Student: The target is a DUF551 domain-containing protein from Lachnospiraceae: MNILEKILEEIEERKKAYHMYSKEVDMIAMLDIRQRMRELNCVEKIIRSHMDEVKNDDWIPVEERLPEEDERYKGRKVIDVLVTTAKGKATKVQRQSHNGYWWWGRIYGEPTAWQPLPEPYIKNPK

The starting binder is a nanobody: QVQLQESGGGLVQAGGSLRLSCAASGSTSNILRTGWYRQAPGKQRELLASIFPDGSTDYADSVKDRFTISRDNAKNTVYLQINSLKPEDTAVYYCNSIVLLSPYSNEEYWGQGTQVTVSS

Co-folded model of the target and the binder:
């Protein structure tokens, strides 16, 4: 295991610890933990940009970026996306919001990754 | 885990009022949204009102003049005051809570429902 892989493993262990802690705290603390994990995800992304890429180019891990954090959805209050669950099932789900609160609407299973819906088919573009 | 129990339904004359209660128990500190829904026979379940941790609310246009959602944090109970009842309000009323399980995931919990019947 090279040094970059060891650093990624330590980041993953820290993310697991924050994830477990988030189950035992109130909503304010849970949202603060989310911001701390975002910082870890930024460091992880930098590290991975220096390693060979693996498959899953179209999928965005929820730990890396949630749909509301993506520039393509700036200003949106409801976002339709494809979601992969921990069991590997892919389905269309809404990312919903109210006054800065965000959640997954009607999802069966824990989400692990998401991707944009494809653009609709246009027979004769104008 | 969160358990939701509705109460307060029953038979009422048109023009009357009821207050429905949704009592939450279990791990309630991470409830992000509690909403009231209703479902009449043969129809889809519809969202009527929602309340959020900051106290803000949202209502369906069809009921915003007659229905009021509120919360008593000490009792972990969300209320729906339903006024000026009409026969078309006859339905099973359900409460529903969205609970954050982690920074990235949530789960949805439903009560068993309470029947509201409005006679003409």
């Amino acid at each position: 295991m090279n040094i970059l892989e060891k650093i990624l493993e330590e980041i993953e262990e820290r993310k697991k610890a924050y994830h477990m802690y988030s189950k035992e705290v109130d909503m304010i603390a849970m949202l603060d933990i989310r911001q701390r994990m975002r910082e870890l995800n930024c460091v992880e992304k930098i590290i991975r940009s220096h390693m060979d890429e693996v498959k899953n180019d179209d999928w965005i891990p929820v730990e890396e970026r949630l749909p509301e954090e993506d520039e393509r959805y700036k200003g949106r209050k409801v976002i339709d996306v494809l979601v992969t669950t921990a069991k590997g099932k892919a389905t269309k789900v809404q990312r919903q919001s109210h006054n800065g609160y965000w959640w997954w609407g009607r999802i069966y299973g824990e989400p692990t990754a998401w991707q944009p819906l494809p653009e609709p088919y246009i027979k004769n573009p104008k | 885990q969160v358990q939701l129990q509705e109460s307060g339904g029953g038979l009422v004359q048109a023009g009357g009022s009821l207050r429905l209660s949704c009592a939450a128990s279990g791990s309630t500190s991470n409830i992000l949204r509690t909403g009231w829904y209703r479902q009449a026979p043969g129809k889809q379940r519809e969202l009527l009102a929602s309340i959020f941790p900051d106290g803000s609310t949202d209502y369906a246009d069809s009921v915003k003049d007659r229905f009021t959602i509120s919360r008593d944090n000490a009792k972990n109970t969300v209320y729906l005051q339903i006024n000026s009842l009409k026969p078309e309000d006859t339905a099973v009323y359900y409460c529903n809570s969205i609970v954050l399980l982690s920074p990235y995931s949530n789960e949805e919990y439903w009560g068993q429902g309470t029947q509201v019947t409005v006679s003409s």

How does it sit on the target?

Tutor: Numbering each chain sequentially, the binder's Leu32 and Arg33 in CDR1, Phe52 and Pro53 in CDR2, and Ile98 in CDR3 gather around the target's aromatic strand residues His98, Tyr101 and Trp103. Further along, CDR3 hydrogen-bonds to target Trp104 and reaches nearby helices and loops. These structures and the effects on binding, however believable, are computed rather than measured.

Student: With that as the baseline, what do L101D and S105Q do?

Tutor: Predicted affinity decreases sharply. In CDR3, Leu101 has no steady target contact, while Ser105 rests against target Pro111. The variant cannot be placed reliably, so neither mutation can be singled out.

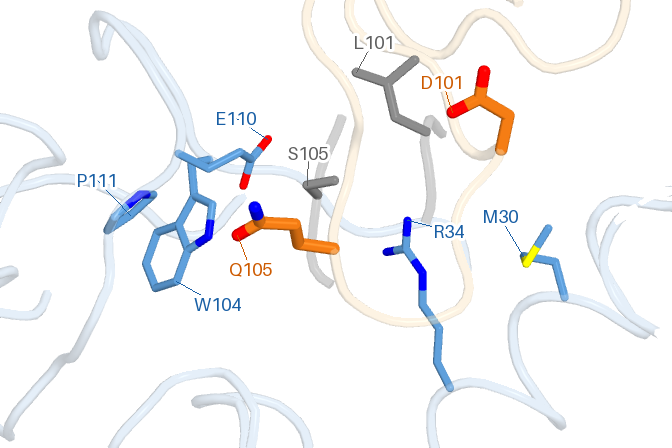
L101D and S105Q are shown with old side chains gray, new ones orange, and target Met30, Arg34, Trp104, Glu110 and Pro111 blue. Only one of the repeated predictions is pictured each time, with dashes for its possible hydrogen bonds; only those that persist from model to model count as bonds in the text.

Student: What about D54P with S102L?

Tutor: The pair is strongly disfavored by the calculation. Binder Asp54 lies against target Tyr101, and binder Ser102 grazes target Met30. Proline might restrict CDR2, but there is no dependable pose to confirm it.

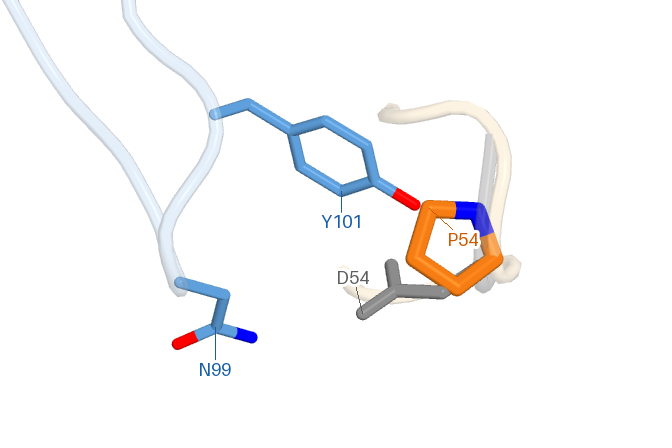
D54P is overlaid on the earlier pose beside target Asn99 and Tyr101.

Student: And N30G?

Tutor: It is predicted to bind more tightly and becomes the baseline. Asn30 in CDR1 hydrogen-bonds to the backbone of target Val25 and Met27; glycine makes no lasting contact, and the pose shifts. Lost bonds do not explain a gain, though glycine's flexibility may let the loop settle better.

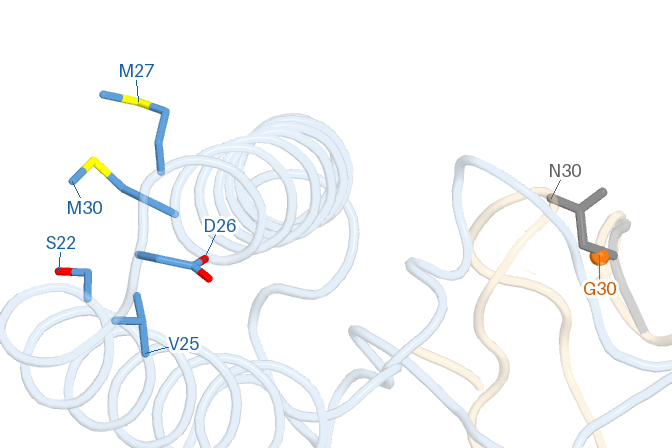
N30G appears with target Ser22, Val25, Asp26, Met27 and Met30.

Student: Building on Gly30, how does P103L fare?

Tutor: It is predicted to bind far more weakly. Binder Pro103 now only brushes target Leu66, and the leucine variant has no clear placement. Proline may matter more for shaping CDR3 than for contact.

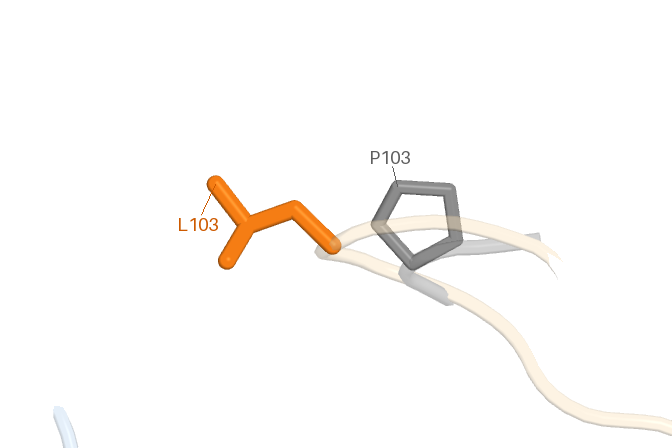
P103L is shown with no target residue close enough to draw.

Student: What happens with L32W and D54Q?

Tutor: Together they are predicted to diminish binding greatly. Binder Leu32 nestles against target Tyr101 and Trp103, while binder Asp54 touches that tyrosine and now makes a backbone hydrogen bond to it. Tryptophan could crowd the patch, but the new pose is uncertain.

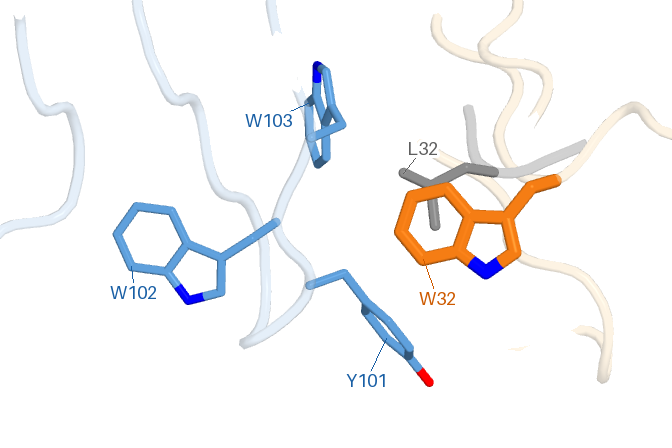
L32W is drawn with target Tyr101, Trp102 and Trp103.

Student: And R33P with P53I?

Tutor: Predicted affinity drops steeply, with no trustworthy pose. Binder Arg33 leans on target Trp103, and binder Pro53 on target Tyr101. Adding one proline and removing another may reshape both loops.

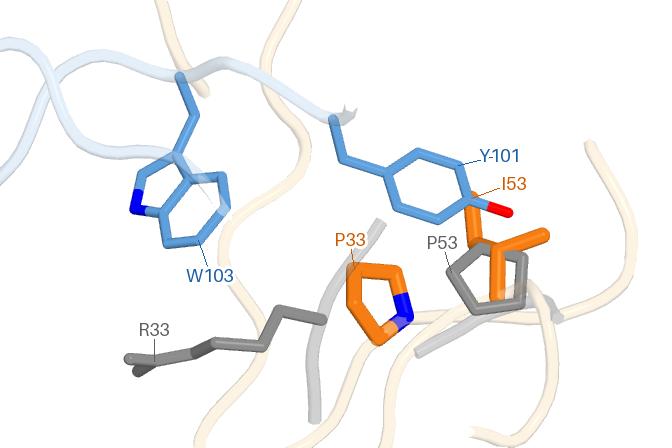
R33P and P53I are laid onto the earlier pose near target Tyr101 and Trp103.

Student: What does the round with P53L and I98V show?

Tutor: That variant is predicted to bind more weakly. It sits differently: binder position 53 trades target Tyr101 for Cys42 and Ile46, and position 98 trades target Trp103 for Glu39. Both side chains stay hydrophobic, suggesting that shape also matters on the aromatic patch.

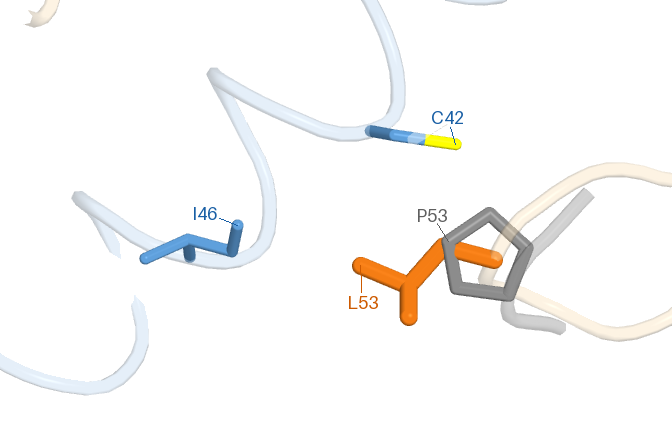
P53L is shown near target Cys42 and Ile46, with the old binder laid onto the new pose.

Student: How about I98L alone?

Tutor: The calculation strongly disfavors it. Binder Ile98 presses against target Trp103, whereas the leucine variant finds no convincing position. The two side chains are isomers, so isoleucine's branching near the backbone probably matters.

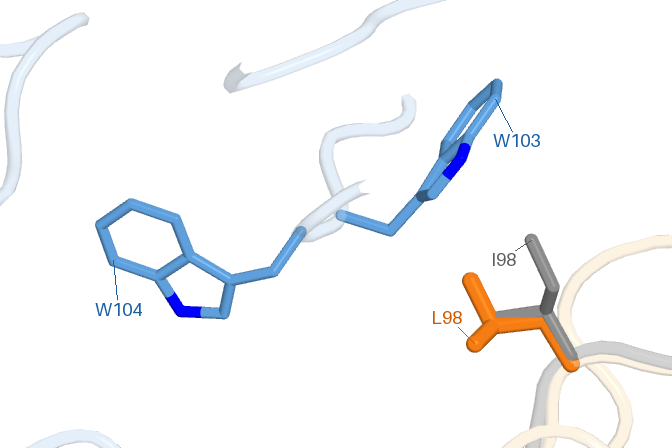
I98L is overlaid on the earlier pose with target Trp103 and Trp104.

Student: And L101P?

Tutor: Predicted affinity decreases greatly, and the pose becomes uncertain. Binder Leu101 has no persistent target partner, so contacts offer no explanation. It may support the conformation of CDR3.

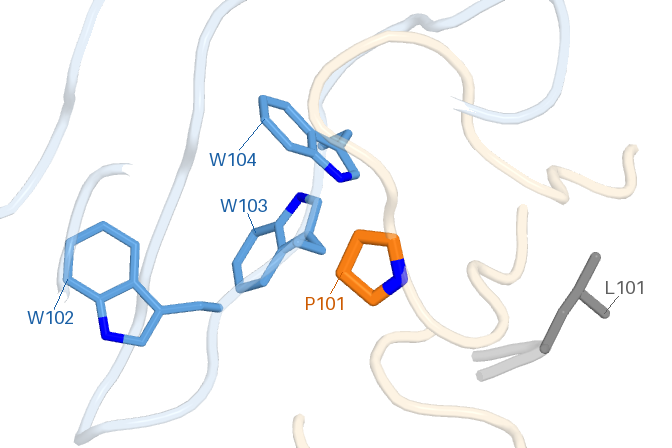
L101P is placed on the earlier pose beside target Trp102, Trp103 and Trp104.

Student: What does S105W do?

Tutor: It is predicted to boost binding and joins Gly30 in the baseline. Binder Ser105 touches only target Pro111. Tryptophan spreads across the target loop of Gly109, Glu110 and Pro111 and hydrogen-bonds to the Gly109 backbone. Its broad ring and NH donor plausibly suit that surface.

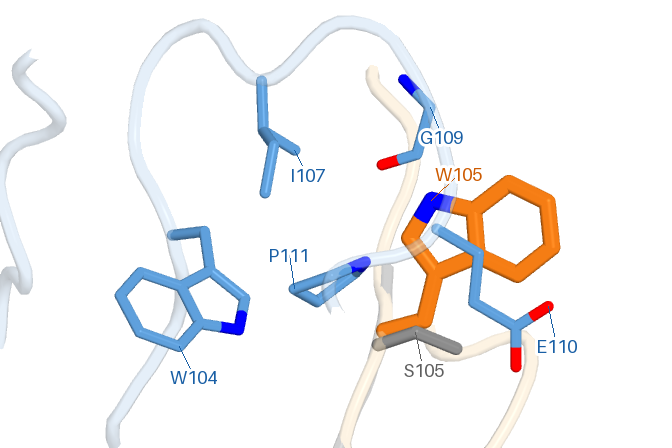
S105W appears with target Trp104, Ile107, Gly109, Glu110 and Pro111.

Student: What about F52M with N106K?

Tutor: This variant is predicted to bind much more weakly. Binder Phe52 contacts target His98, Tyr101 and Trp103. Binder Asn106 lies against target Trp103 and Trp104, hydrogen-bonding to the latter's backbone. No reliable pose emerges, and losing either the ring or the short amide could be responsible.

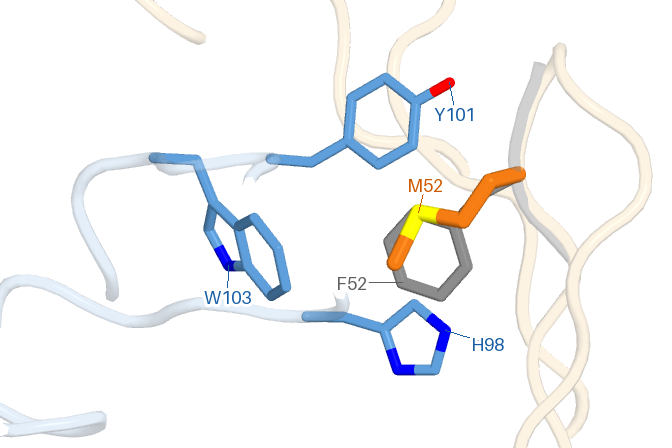
F52M is overlaid on the earlier pose among target His98, Tyr101 and Trp103.

Student: And I98K?

Tutor: It is predicted to diminish binding severely, leaving no clear pose. A flexible, charged side chain replaces the binder's isoleucine against target Trp103. As with leucine, a specific hydrophobic fit seems to be lost.

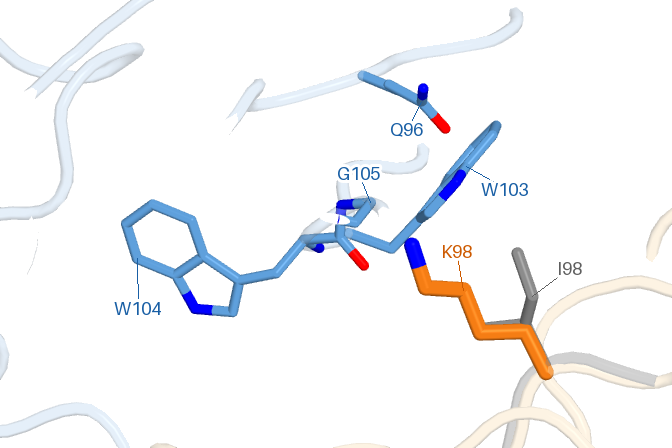
I98K is set on the earlier pose with target Gln96, Trp103, Trp104 and Gly105.

Student: How do D54T and W105E fare?

Tutor: They are heavily disfavored by the calculation. They replace binder Asp54, next to target Tyr101, and the ring covering target Gly109 to Pro111. Glutamate might also repel target Glu110, but the variant's placement is too doubtful to tell.

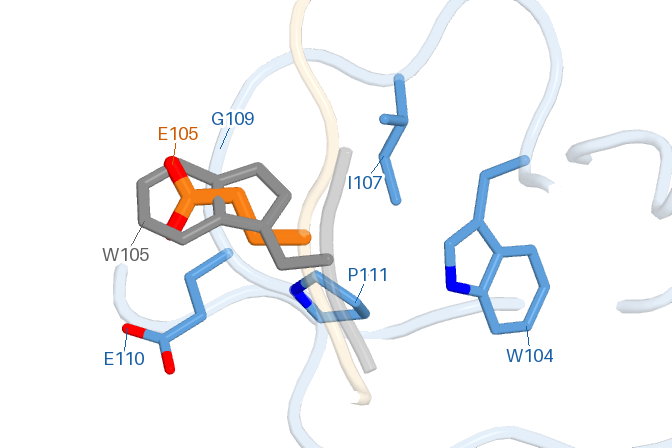
W105E is laid onto the earlier pose near target Gly109, Glu110 and Pro111.

Student: What about P53L with N106E?

Tutor: Predicted affinity falls a long way, without a dependable pose. Binder Pro53 meets target Tyr101, and binder Asn106 bonds to the backbone of target Trp104. Glutamate lacks asparagine's side-chain hydrogen-bond donor, although the proline's loss could matter as much.

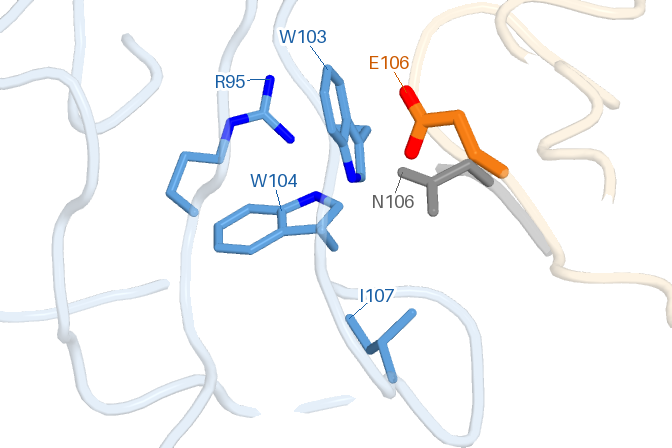
N106E is overlaid on the earlier pose beside target Arg95, Trp103, Trp104 and Ile107.

Student: And L32T with Y104W?

Tutor: The pair is predicted to bind far more weakly. Binder Leu32 contacts target Tyr101 and Trp103. Binder Tyr104 rests on target Val62, Glu63 and Leu66, with a backbone hydrogen bond to target Trp104. Threonine offers less hydrophobic surface and tryptophan needs more room, but the new contacts are unresolved.

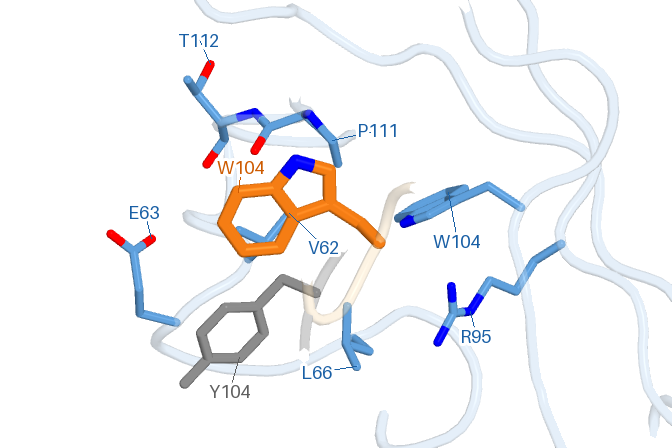
Y104W is placed on the earlier pose near target Val62, Glu63, Leu66 and Trp104.

Student: What does Y104I do by itself?

Tutor: Predicted affinity decreases drastically, and no credible pose remains. Isoleucine probably cannot reproduce the fit of the binder's tyrosine against target Val62, Glu63 and Leu66.

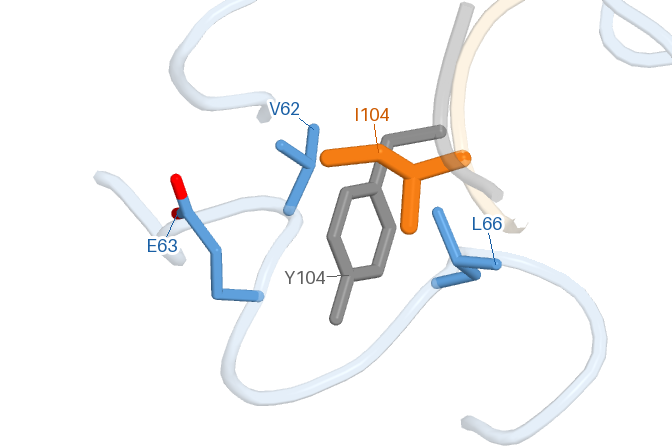
Y104I is drawn with target Val62, Glu63 and Leu66.

Student: And S50A with E108I?

Tutor: Predicted affinity increases, and both are kept. Neither original residue steadily touches the target. Now Ala50 in CDR2 grazes target His98, and Ile108 in CDR3 lies against target Gly105, where a nonpolar side chain may cover exposed backbone.

Elsewhere, binder Arg33 and Asp58 gain hydrogen bonds to target His98, binder Phe52 exchanges target Trp103 for Asn99, and binder Asp54 loses its contacts with target Tyr101. Either mutation could drive the gain.

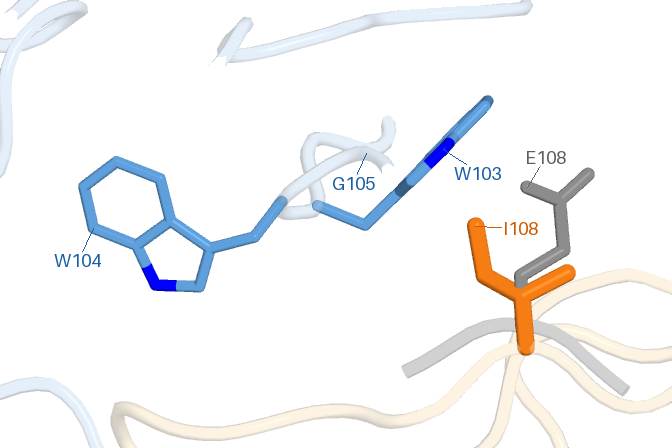
E108I is shown with target Trp103, Trp104 and Gly105, with the old binder laid onto the new pose.

Student: Which design is best overall?

Tutor: The one carrying N30G, S50A, S105W and E108I is predicted to bind far more tightly than the start, with moderate confidence in its interface. Its sequence is: QVQLQESGGGLVQAGGSLRLSCAASGSTSGILRTGWYRQAPGKQRELLAAIFPDGSTDYADSVKDRFTISRDNAKNTVYLQINSLKPEDTAVYYCNSIVLLSPYWNEIYWGQGTQVTVSS

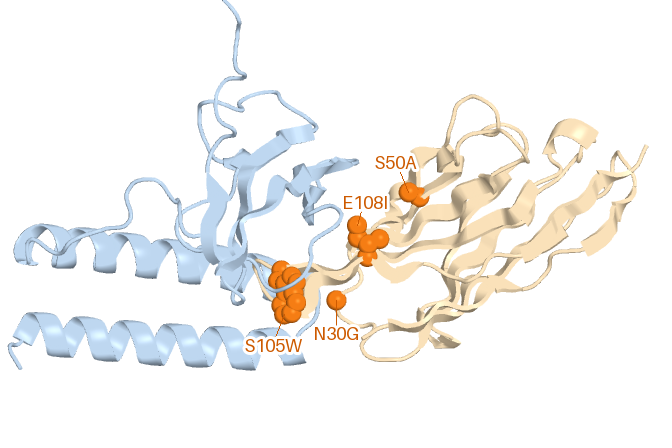
The final complex shows the target in pale blue and the binder in pale orange, with mutated side chains as orange spheres.

Student: What does this target want from a binder?

Tutor: The predictions favor close packing around target His98, Tyr101 and Trp103 by the binder's hydrophobic Leu32, Phe52, Pro53 and especially Ile98, with Arg33 and Asp58 hydrogen-bonding to the histidine. In CDR3, they favor aromatic Tyr104 and Trp105 against target loops, and the amide of Asn106 against target backbone. Glycine at binder position 30 is also favored, as is small Ala50 paired with nonpolar Ile108.

They argue against leucine or lysine at binder position 98, proline at 101, leucine at 103 and isoleucine at 104. New charges at 105 or 106 and replacements at 32, 33 or 52 to 54 also look risky, though that evidence comes only from paired mutations.